# A helical minibinder against a Peptoniphilus phage XkdN-like protein

A phenylalanine, set in a loop beside a methionine and just ahead of an aspartate-rich stretch, distinguished this site on the phage XkdN-like protein from Peptoniphilus. The binder had 64 residues and two helices. Structures and outcomes alike were computed from predictions of the interface, not measured.

Target sequence: MEKNLNYFMPEVAKGKRENFEIVVSDRFVDEDGNPVAWTFRLLSAKEIDDLKNAAIVKKNKSLLKVDTKKLIVDTISETIIYPNLKSEELQNAYGAMNISELLDKMLEGREYERFTDKLMKAQGFMDDPDVIIGDAKN

Starting binder: NEEELEFDEELEKELKELLEEAKEEIKKHKNKGDELKVSQYLMLYNFFKDLLEKYLKYKKKKEQ

This is the structural model for those sequences.
Amino acid sequence: MEKNLNYFMPEVAKGKRENFEIVVSDRFVDEDGNPVAWTFRLLSAKEIDDLKNAAIVKKNKSLLKVDTKKLIVDTISETIIYPNLKSEELQNAYGAMNISELLDKMLEGREYERFTDKLMKAQGFMDDPDVIIGDAKN
Amino acid sequence: NEEELEFDEELEKELKELLEEAKEEIKKHKNKGDELKVSQYLMLYNFFKDLLEKYLKYKKKKEQ
């Protein structure tokens, strides 16, 4: 007996979440004094794989290295919608030549760490630590 | 090129060692309340787990 596929058809399925927002810093406010959230798009499974592969430094020998800073910066670059961190106008205003340098100049260290943590979690780059540690305790 | 991924028993062993190291570092830094380090090792754990799973899948396919 073949199960029907009607529940999985695109016209029946609920729409996928496309974008999400993070209030990266409360120092960037609108005219009313409200923090302006940054907007990011969601990555596909293929895009996640591509970003991971690009972060590998040595993969075909006994010493495997992963450039996690590159992984984070590339994820920001691929997913940022607003503000446009690739804008020459914005980069010049901060005296930056690329997105990584721009972020260093726009954000405090704790803001960058909190923001990138939220972003990488939302994109699916981190498993639940309690699941990982709980398996070890058993 | 994903089709050029090469199964290597030495790389498999290294990935398993890296996974255990990352797990211990997650546990250590979670106990200290060092959330930055916990996040760093969570990303590495996820990365090595995915890569190991890919190698095991290719190994199983080649043994068939």
């Amino acid at each position: 007996m073949e199960k029907n596929l009607n529940y999985f058809m695109p016209e029946v399925a609920k729409g996928k979440r496309e974008n999400f927002e993070i209030v990266v810093s409360d120092r960037f406010v609108d005219e009313d004094g409200n923090p302006v959230a940054w907007t990011f798009r969601l990555l596909s499974a293929k895009e996640i794989d591509d970003l991971k592969n690009a972060a590998i430094v040595k993969k075909n020998k006994s010493l495997l290295k992963v450039d996690t800073k590159k992984l984070i910066v590339d994820t920001i670059s691929e997913t940022i919608i607003y503000p446009n961190l690739k804008s020459e106008e914005l980069q010049n205003a901060y005296g930056a030549m690329n997105i990584s340098e721009l972020l260093d100049k726009m954000l405090e260290g704790r803001e960058y760490e909190r923001f990138t943590d939220k972003l990488m979690k939302a994109q699916g780059f981190m498993d639940d630590p309690d699941v990982i540690i709980g398996d070890a305790k058993n | 090129n994903e089709e050029e991924l090469e199964f290597d028993e030495e790389l498999e062993k290294e990935l398993k060692e890296l996974l255990e190291e990352a797990k211990e570092e997650i546990k250590k830094h979670k106990n200290k309340g060092d959330e930055l380090k916990v996040s760093q090792y969570l990303m590495l754990y996820n990365f090595f787990k995915d890569l190991l799973e890919k190698y095991l899948k290719y190994k199983k396919k080649k043994e068939q």

Each variant was compared with the parent sequence, the best design at that point. All replacements were in the binder.

## The central hydrophobic patch

In E14Y+M43F, Glu14 had touched target Leu63 and Leu64, and Met43 had rested on target Ile72, Met120 and Phe125. The predicted verdict was greatly reduced binding, and the parent was kept. The variant could not be placed reliably on the target. Either rigid ring may have fitted poorly where a flexible chain had been.

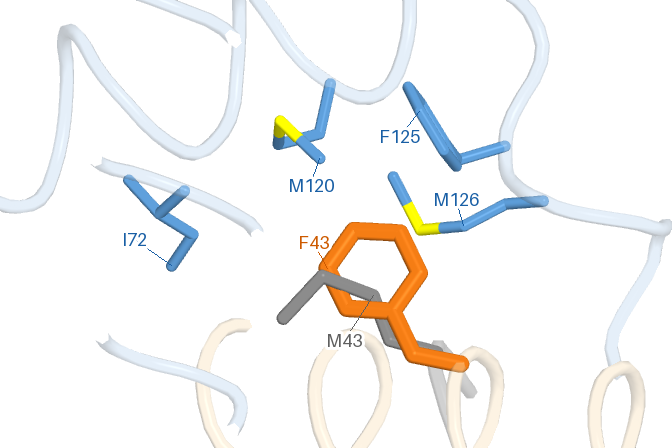
M43F beside target Ile72, Met120, Phe125 and Met126, with the old side chain gray, the new one orange and target residues blue. Only one of the repeated predictions is pictured each time, with dashes for its possible hydrogen bonds; only those that persist from model to model count as bonds in the text.

S39N+L42K replaced a serine hydrogen-bonded to target Asp117 and a leucine lying against target Met126 and Pro129. The pair probably improved binding, according to the prediction, and became the parent sequence. In a shifted pose, Asn39 kept the hydrogen bond and added packing against that aspartate, while Lys42 retained the leucine's contacts. Asparagine's longer reach or lysine's charge near the acidic stretch may have helped.

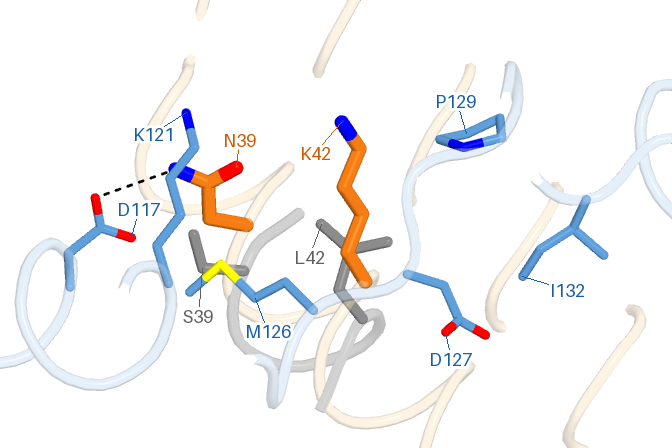
S39N+L42K with target Asp117, Met126, Asp127 and Pro129.

Before F47V+K49F, Phe47 contacted target Lys52, Ile56 and Val66, and Lys49 only grazed target Asp127. Were the binder to take on both, the expected result would be little change in binding, so the parent stayed. Val47 lost target Ile56, while Phe49 reached target Ile132 and Ala136. Gains and losses may have cancelled.

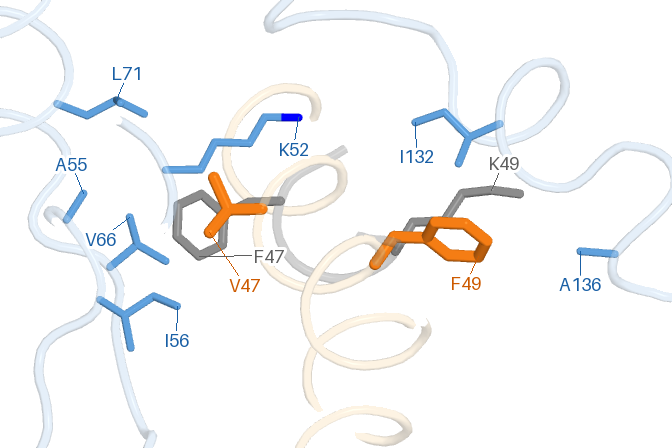
F47V+K49F with target Lys52, Ile56, Val66, Ile132 and Ala136.

E2L+K27E+Q40F+K49F changed two residues without steady contacts, along with Gln40 and Lys49, which brushed target Glu113 and Asp127, respectively. Against the parent sequence, modelled binding was stronger, and all four were carried forward. The pose shifted, with Phe40 on target Thr68 and Phe49 on target Pro129, while Leu2 and Glu27 remained free. Added aromatic packing was a plausible cause, although no replacement was tested alone.

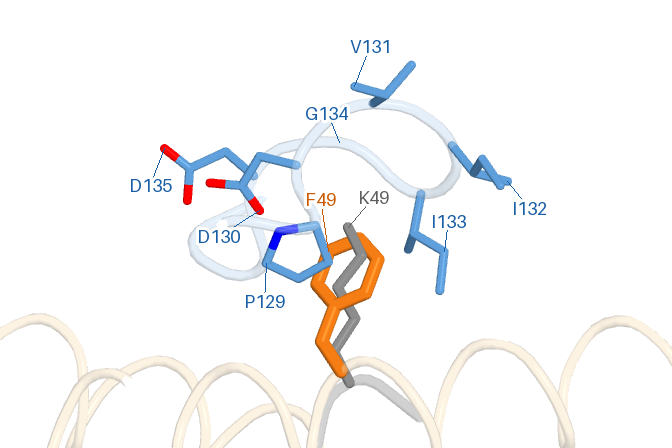
K49F near target Pro129, Ile132 and Ile133.

## The target strands and their neighbours

In A22I+F40Y+K42I+F47V, Ala22 had no steady partner. Phe40 had touched target Thr68, Lys42 target Met126, and Phe47 target Lys52, Ile56, Val66 and Leu71. What the set produced was weaker predicted binding, and it was dropped. Ile22 stayed free, Tyr40 and Ile42 kept the old contacts, and Val47 lost target Leu71. Because valine had been tolerated in an earlier combination, removing a positive charge near the target's aspartates was one possible explanation.

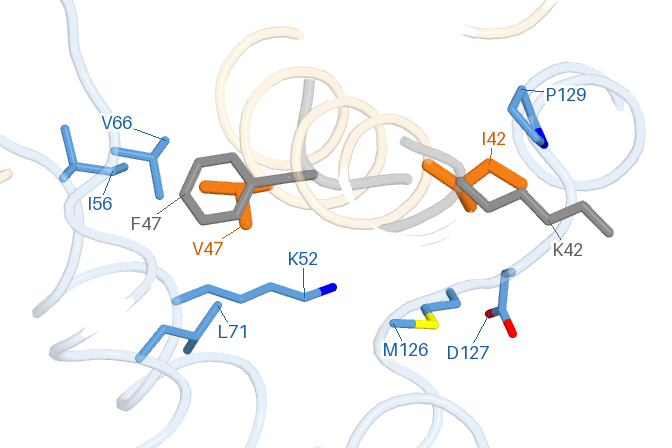
K42I+F47V with target Lys52, Ile56, Val66, Met126 and Pro129.

E14T+L18Y+E20W+K54Q altered Glu14 and Leu18, both in contact with target Leu64, the unengaged Glu20, and Lys54, which formed a salt bridge with target Asp49. The computed verdict was reduced binding, leaving the parent in place. Thr14 and Tyr18 hydrogen-bonded to the target backbone, but the salt bridge disappeared and binder Leu15 left target Leu64. The new polar contacts apparently did not repay those losses.

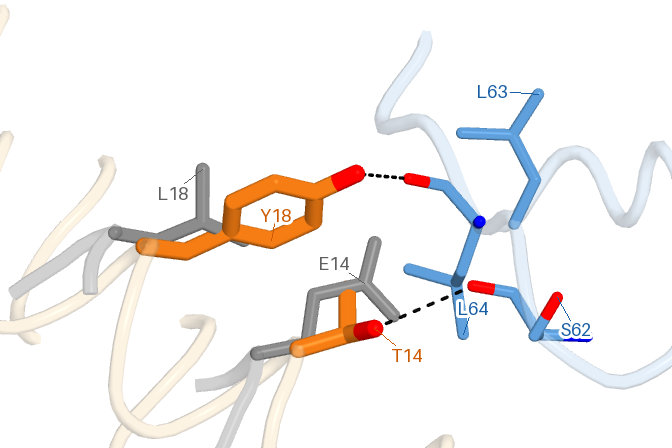
E14T+L18Y beside target Ser62, Leu63 and Leu64.

E3L+L5E+F47W replaced the free Glu3, Leu5 on target Ile56 and Lys58, and Phe47 in its patch around target Val66. It probably impaired binding severely, by the prediction, and was discarded. Trp47 added target Ala55 and Thr68, but the pose moved, Glu5 made no steady contact, and binder Asn46 stopped packing against target Phe125. The bulky indole may have displaced the helix, or the loss of leucine packing may have mattered more.

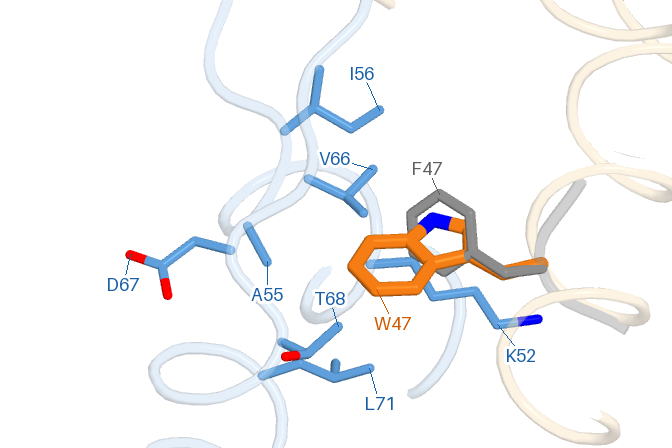
F47W among target Lys52, Ala55, Val66, Thr68 and Leu71.

In E4G+E20K+F47V, the Glu4 backbone had hydrogen-bonded to target Lys58, Glu20 was unengaged, and Phe47 occupied the same patch. Were the binder to adopt these, the predicted result would be improved binding, and the variant became the parent sequence. Val47 kept target Lys52, Ile56 and Val66. In the shifted pose, binder Asn1 paired its backbone with those of target Asn53, Ala54 and Ile56. Glycine's flexibility may have allowed this pairing. Valine alone could not be credited, having now appeared with three different outcomes.

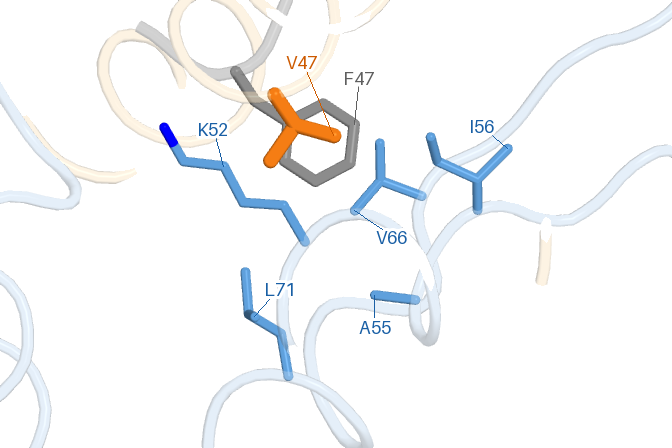
F47V with target Lys52, Ile56, Val66 and Leu71.

## The ends of the binder

N1Y+L56N changed the backbone-paired Asn1 and a leucine resting on target Asp135 and Ala136. Relative to the parent sequence, predicted binding was weaker, and neither was retained. Tyr1 lay against target Asn53 without the backbone bonds, and Asn56 found no partner. Loosening at either end of the binder could have accounted for the result.

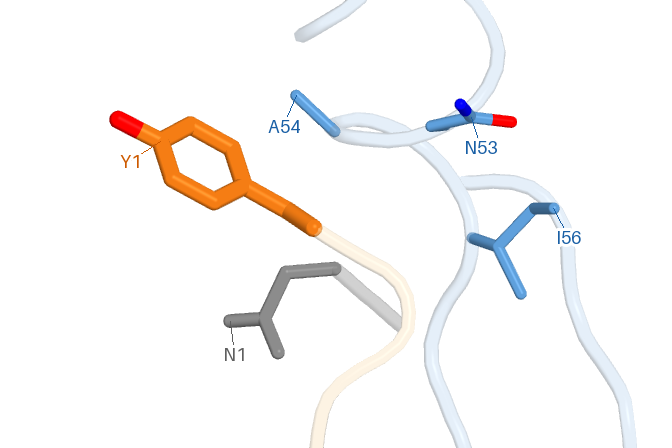
N1Y beside target Asn53, Ala54 and Ile56.

N1D+K32A+E53R involved Asn1 again, the free Lys32, and Glu53, which hydrogen-bonded to the backbone of target Asp135 and Ala136. What it produced in the model was weaker binding, so the parent stood. Asp1 lost the pairing, and Arg53 only skimmed target Ala136. Unlike glutamate, an arginine side chain cannot accept hydrogen bonds from backbone amides, which may have added to the loss.

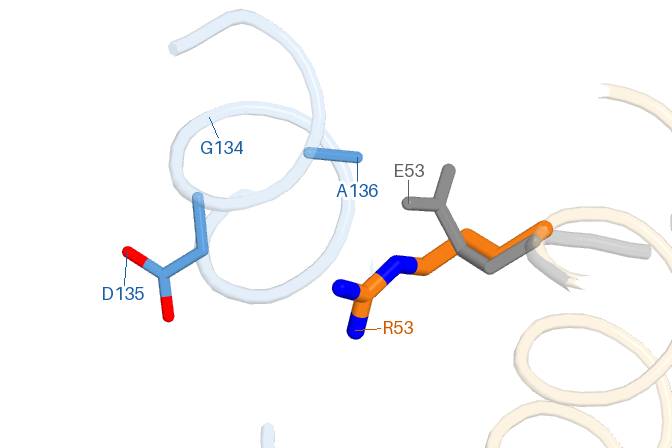
E53R beside target Gly134, Asp135 and Ala136.

## The acidic loop

In E10Y+K30Q, Glu10 had no lasting contact, and Lys30 formed a salt bridge with target Asp128. The modelled verdict was reduced binding, and the variant was set aside. Neither new residue engaged the target, and binder Lys42 also lost its packing against target Asp128. This suggested that positive charge helped hold the loop.

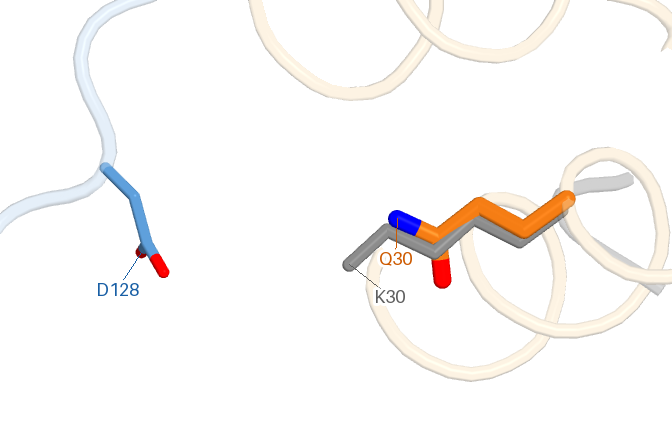
K30Q with target Asp128.

E10Y+K42Q+N46M combined the same free position with Lys42, salt-bridged to target Asp128, and Asn46, which lay along target Phe125 and Met126 and bonded to the backbone of target Asp127. It probably impaired binding greatly, as computed, and was not kept. No dependable pose emerged. Loss of the charge, or of a compact amide able to bond to the loop, was a reasonable but unresolved explanation.

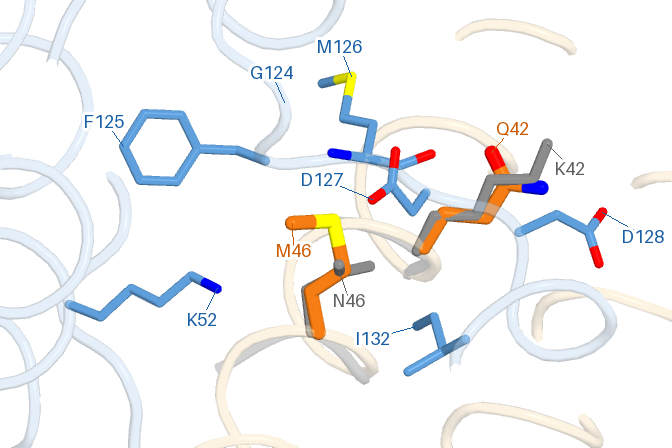
K42Q+N46M laid onto the parent's pose, with target Phe125, Met126, Asp127 and Asp128.

N1D+K23Y+K30R+F48Y replaced the paired Asn1, lysines bridging to target Asp130 and Asp128, and Phe48 on target Val66. Were the binder to take these on, the expected result would be weaker binding, and the parent remained. Arg30 and Tyr48 preserved their contacts, Tyr23 traded its salt bridge for packing against target Pro129, and Asp1 disengaged. The last two changes seemed the likelier causes.

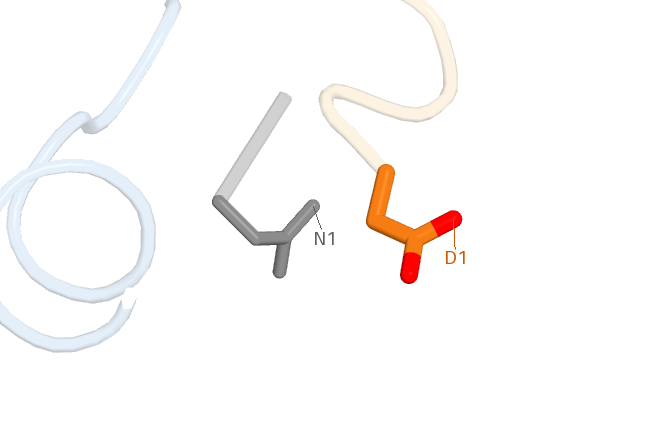
N1D, with the old binder laid onto the new pose and no target residue close enough to be drawn.

## The rim and the face of the second helix

In L5I+F40H+L52F+E63N, the first three residues had touched target Lys58, Thr68 and Ala136, respectively, and Glu63 had no steady partner. Against the parent sequence, predicted binding was about equivalent, and the parent was retained. All three contacts persisted, suggesting that these positions accepted some variation in shape.

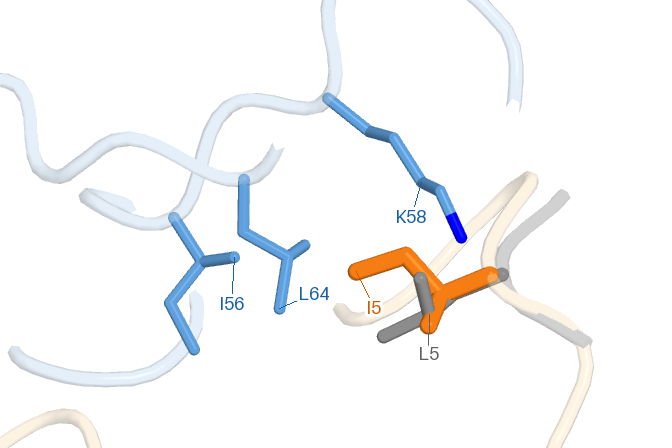
L5I near target Ile56, Lys58 and Leu64.

N1V+E14Y+L36Y changed the paired Asn1, Leu36 on target Asp117, and Glu14, which bridged to target Lys58 and lay along target Ser62 to Leu64. What it produced was far weaker predicted binding, and it was rejected. Val1 and Tyr36 had no steady contacts, while Tyr14 kept its packing but lacked the salt bridge. Several losses probably accumulated. Both variants containing E14Y fared very poorly, though neither isolated it.

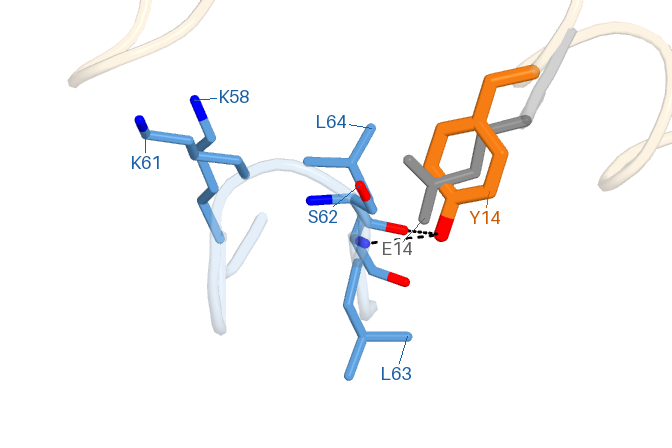
E14Y with target Lys58, Ser62, Leu63 and Leu64.

Before L36A+Y45L+L56K, Leu36 touched target Asp117, Tyr45 target Pro129 and Ile132, and Leu56 target Asp135 and Ala136. The predicted verdict was reduced binding, and the parent was unchanged. Ala36 merely grazed target Glu113, Leu45 kept only the proline, and Lys56 was free. Thinner packing along the helix was the likely reason, perhaps compounded by the loss of binder Lys30's salt bridge.

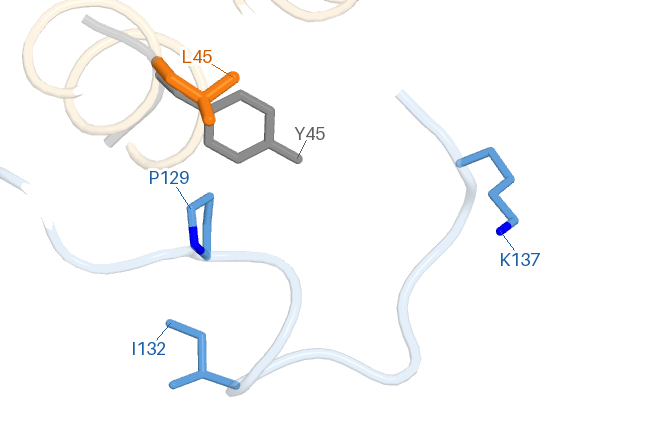
Y45L with target Pro129, Ile132 and Lys137.

N39L+M43L replaced the asparagine bonded to target Asp117 and the methionine nestled among target Thr68, Leu71, Ile72, Met120 and Met126. The pair probably impaired binding sharply, according to the model, and was not adopted. Both leucines packed against the target, but the hydrogen bond vanished, the pose shifted and binder Asn1 lost part of its pairing. A nonpolar group beside aspartate, or branching at position 43, may have disturbed the fit.

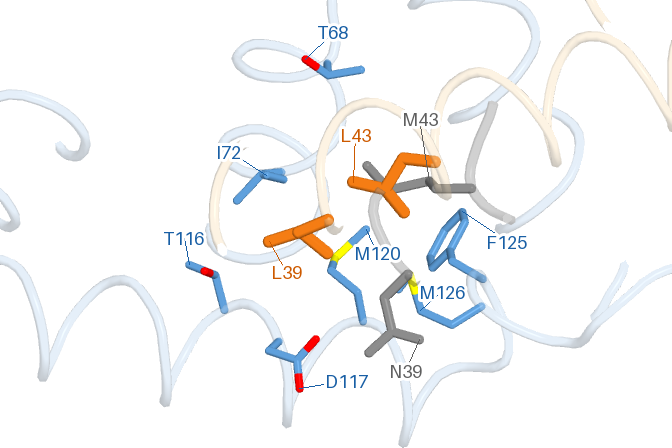
N39L+M43L with target Ile72, Asp117, Met120, Phe125 and Met126.

## The whole interface

The best design came from E4G+E20K+F47V and also carried S39N+L42K and E2L+K27E+Q40F+K49F. Its interface was modelled with confidence, and its predicted binding was far better than that of the starting binder.

Final binder: NLEGLEFDEELEKELKELLKEAKEEIEKHKNKGDELKVNFYKMLYNVFFDLLEKYLKYKKKKEQ

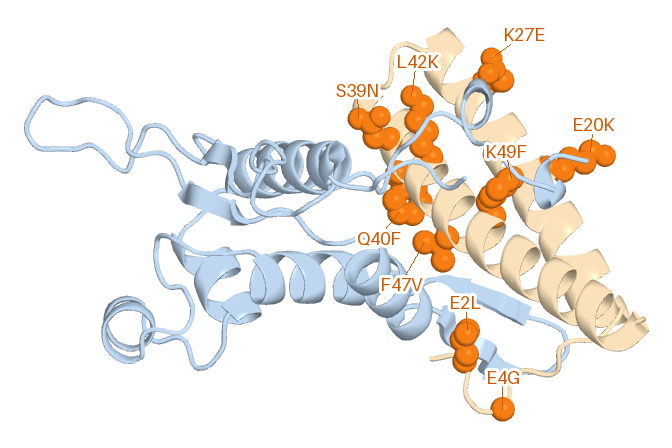
The final complex, with the target pale blue, the binder pale orange and side chains that differ from the start as orange spheres.

The predictions favored an interface centred on the binder's second helix. There, flexible Met43 filled the hydrophobic patch, flanked by the amides of Asn39 and Asn46, which bonded to target Asp117 and the backbone of target Asp127. Rings at binder positions 40, 45 and 49 covered target Thr68 and the stretch from Pro129 onward, while valine sufficed at position 47. On the first helix, leucines and Glu14 held target Leu64.

Around that core, the predictions favored positive side chains at binder positions 23, 30, 42 and 54, facing target aspartates. They also favored Glu53 and Leu56 against the target's end, and a flexible binder N-terminus with Asn1 and Gly4. Changes to avoid included replacing Asn1, Met43 or the two bonding asparagines, neutralizing those lysines, and placing tyrosine at position 14 or tryptophan at 47. Because every variant combined replacements, each of these preferences remained an inference.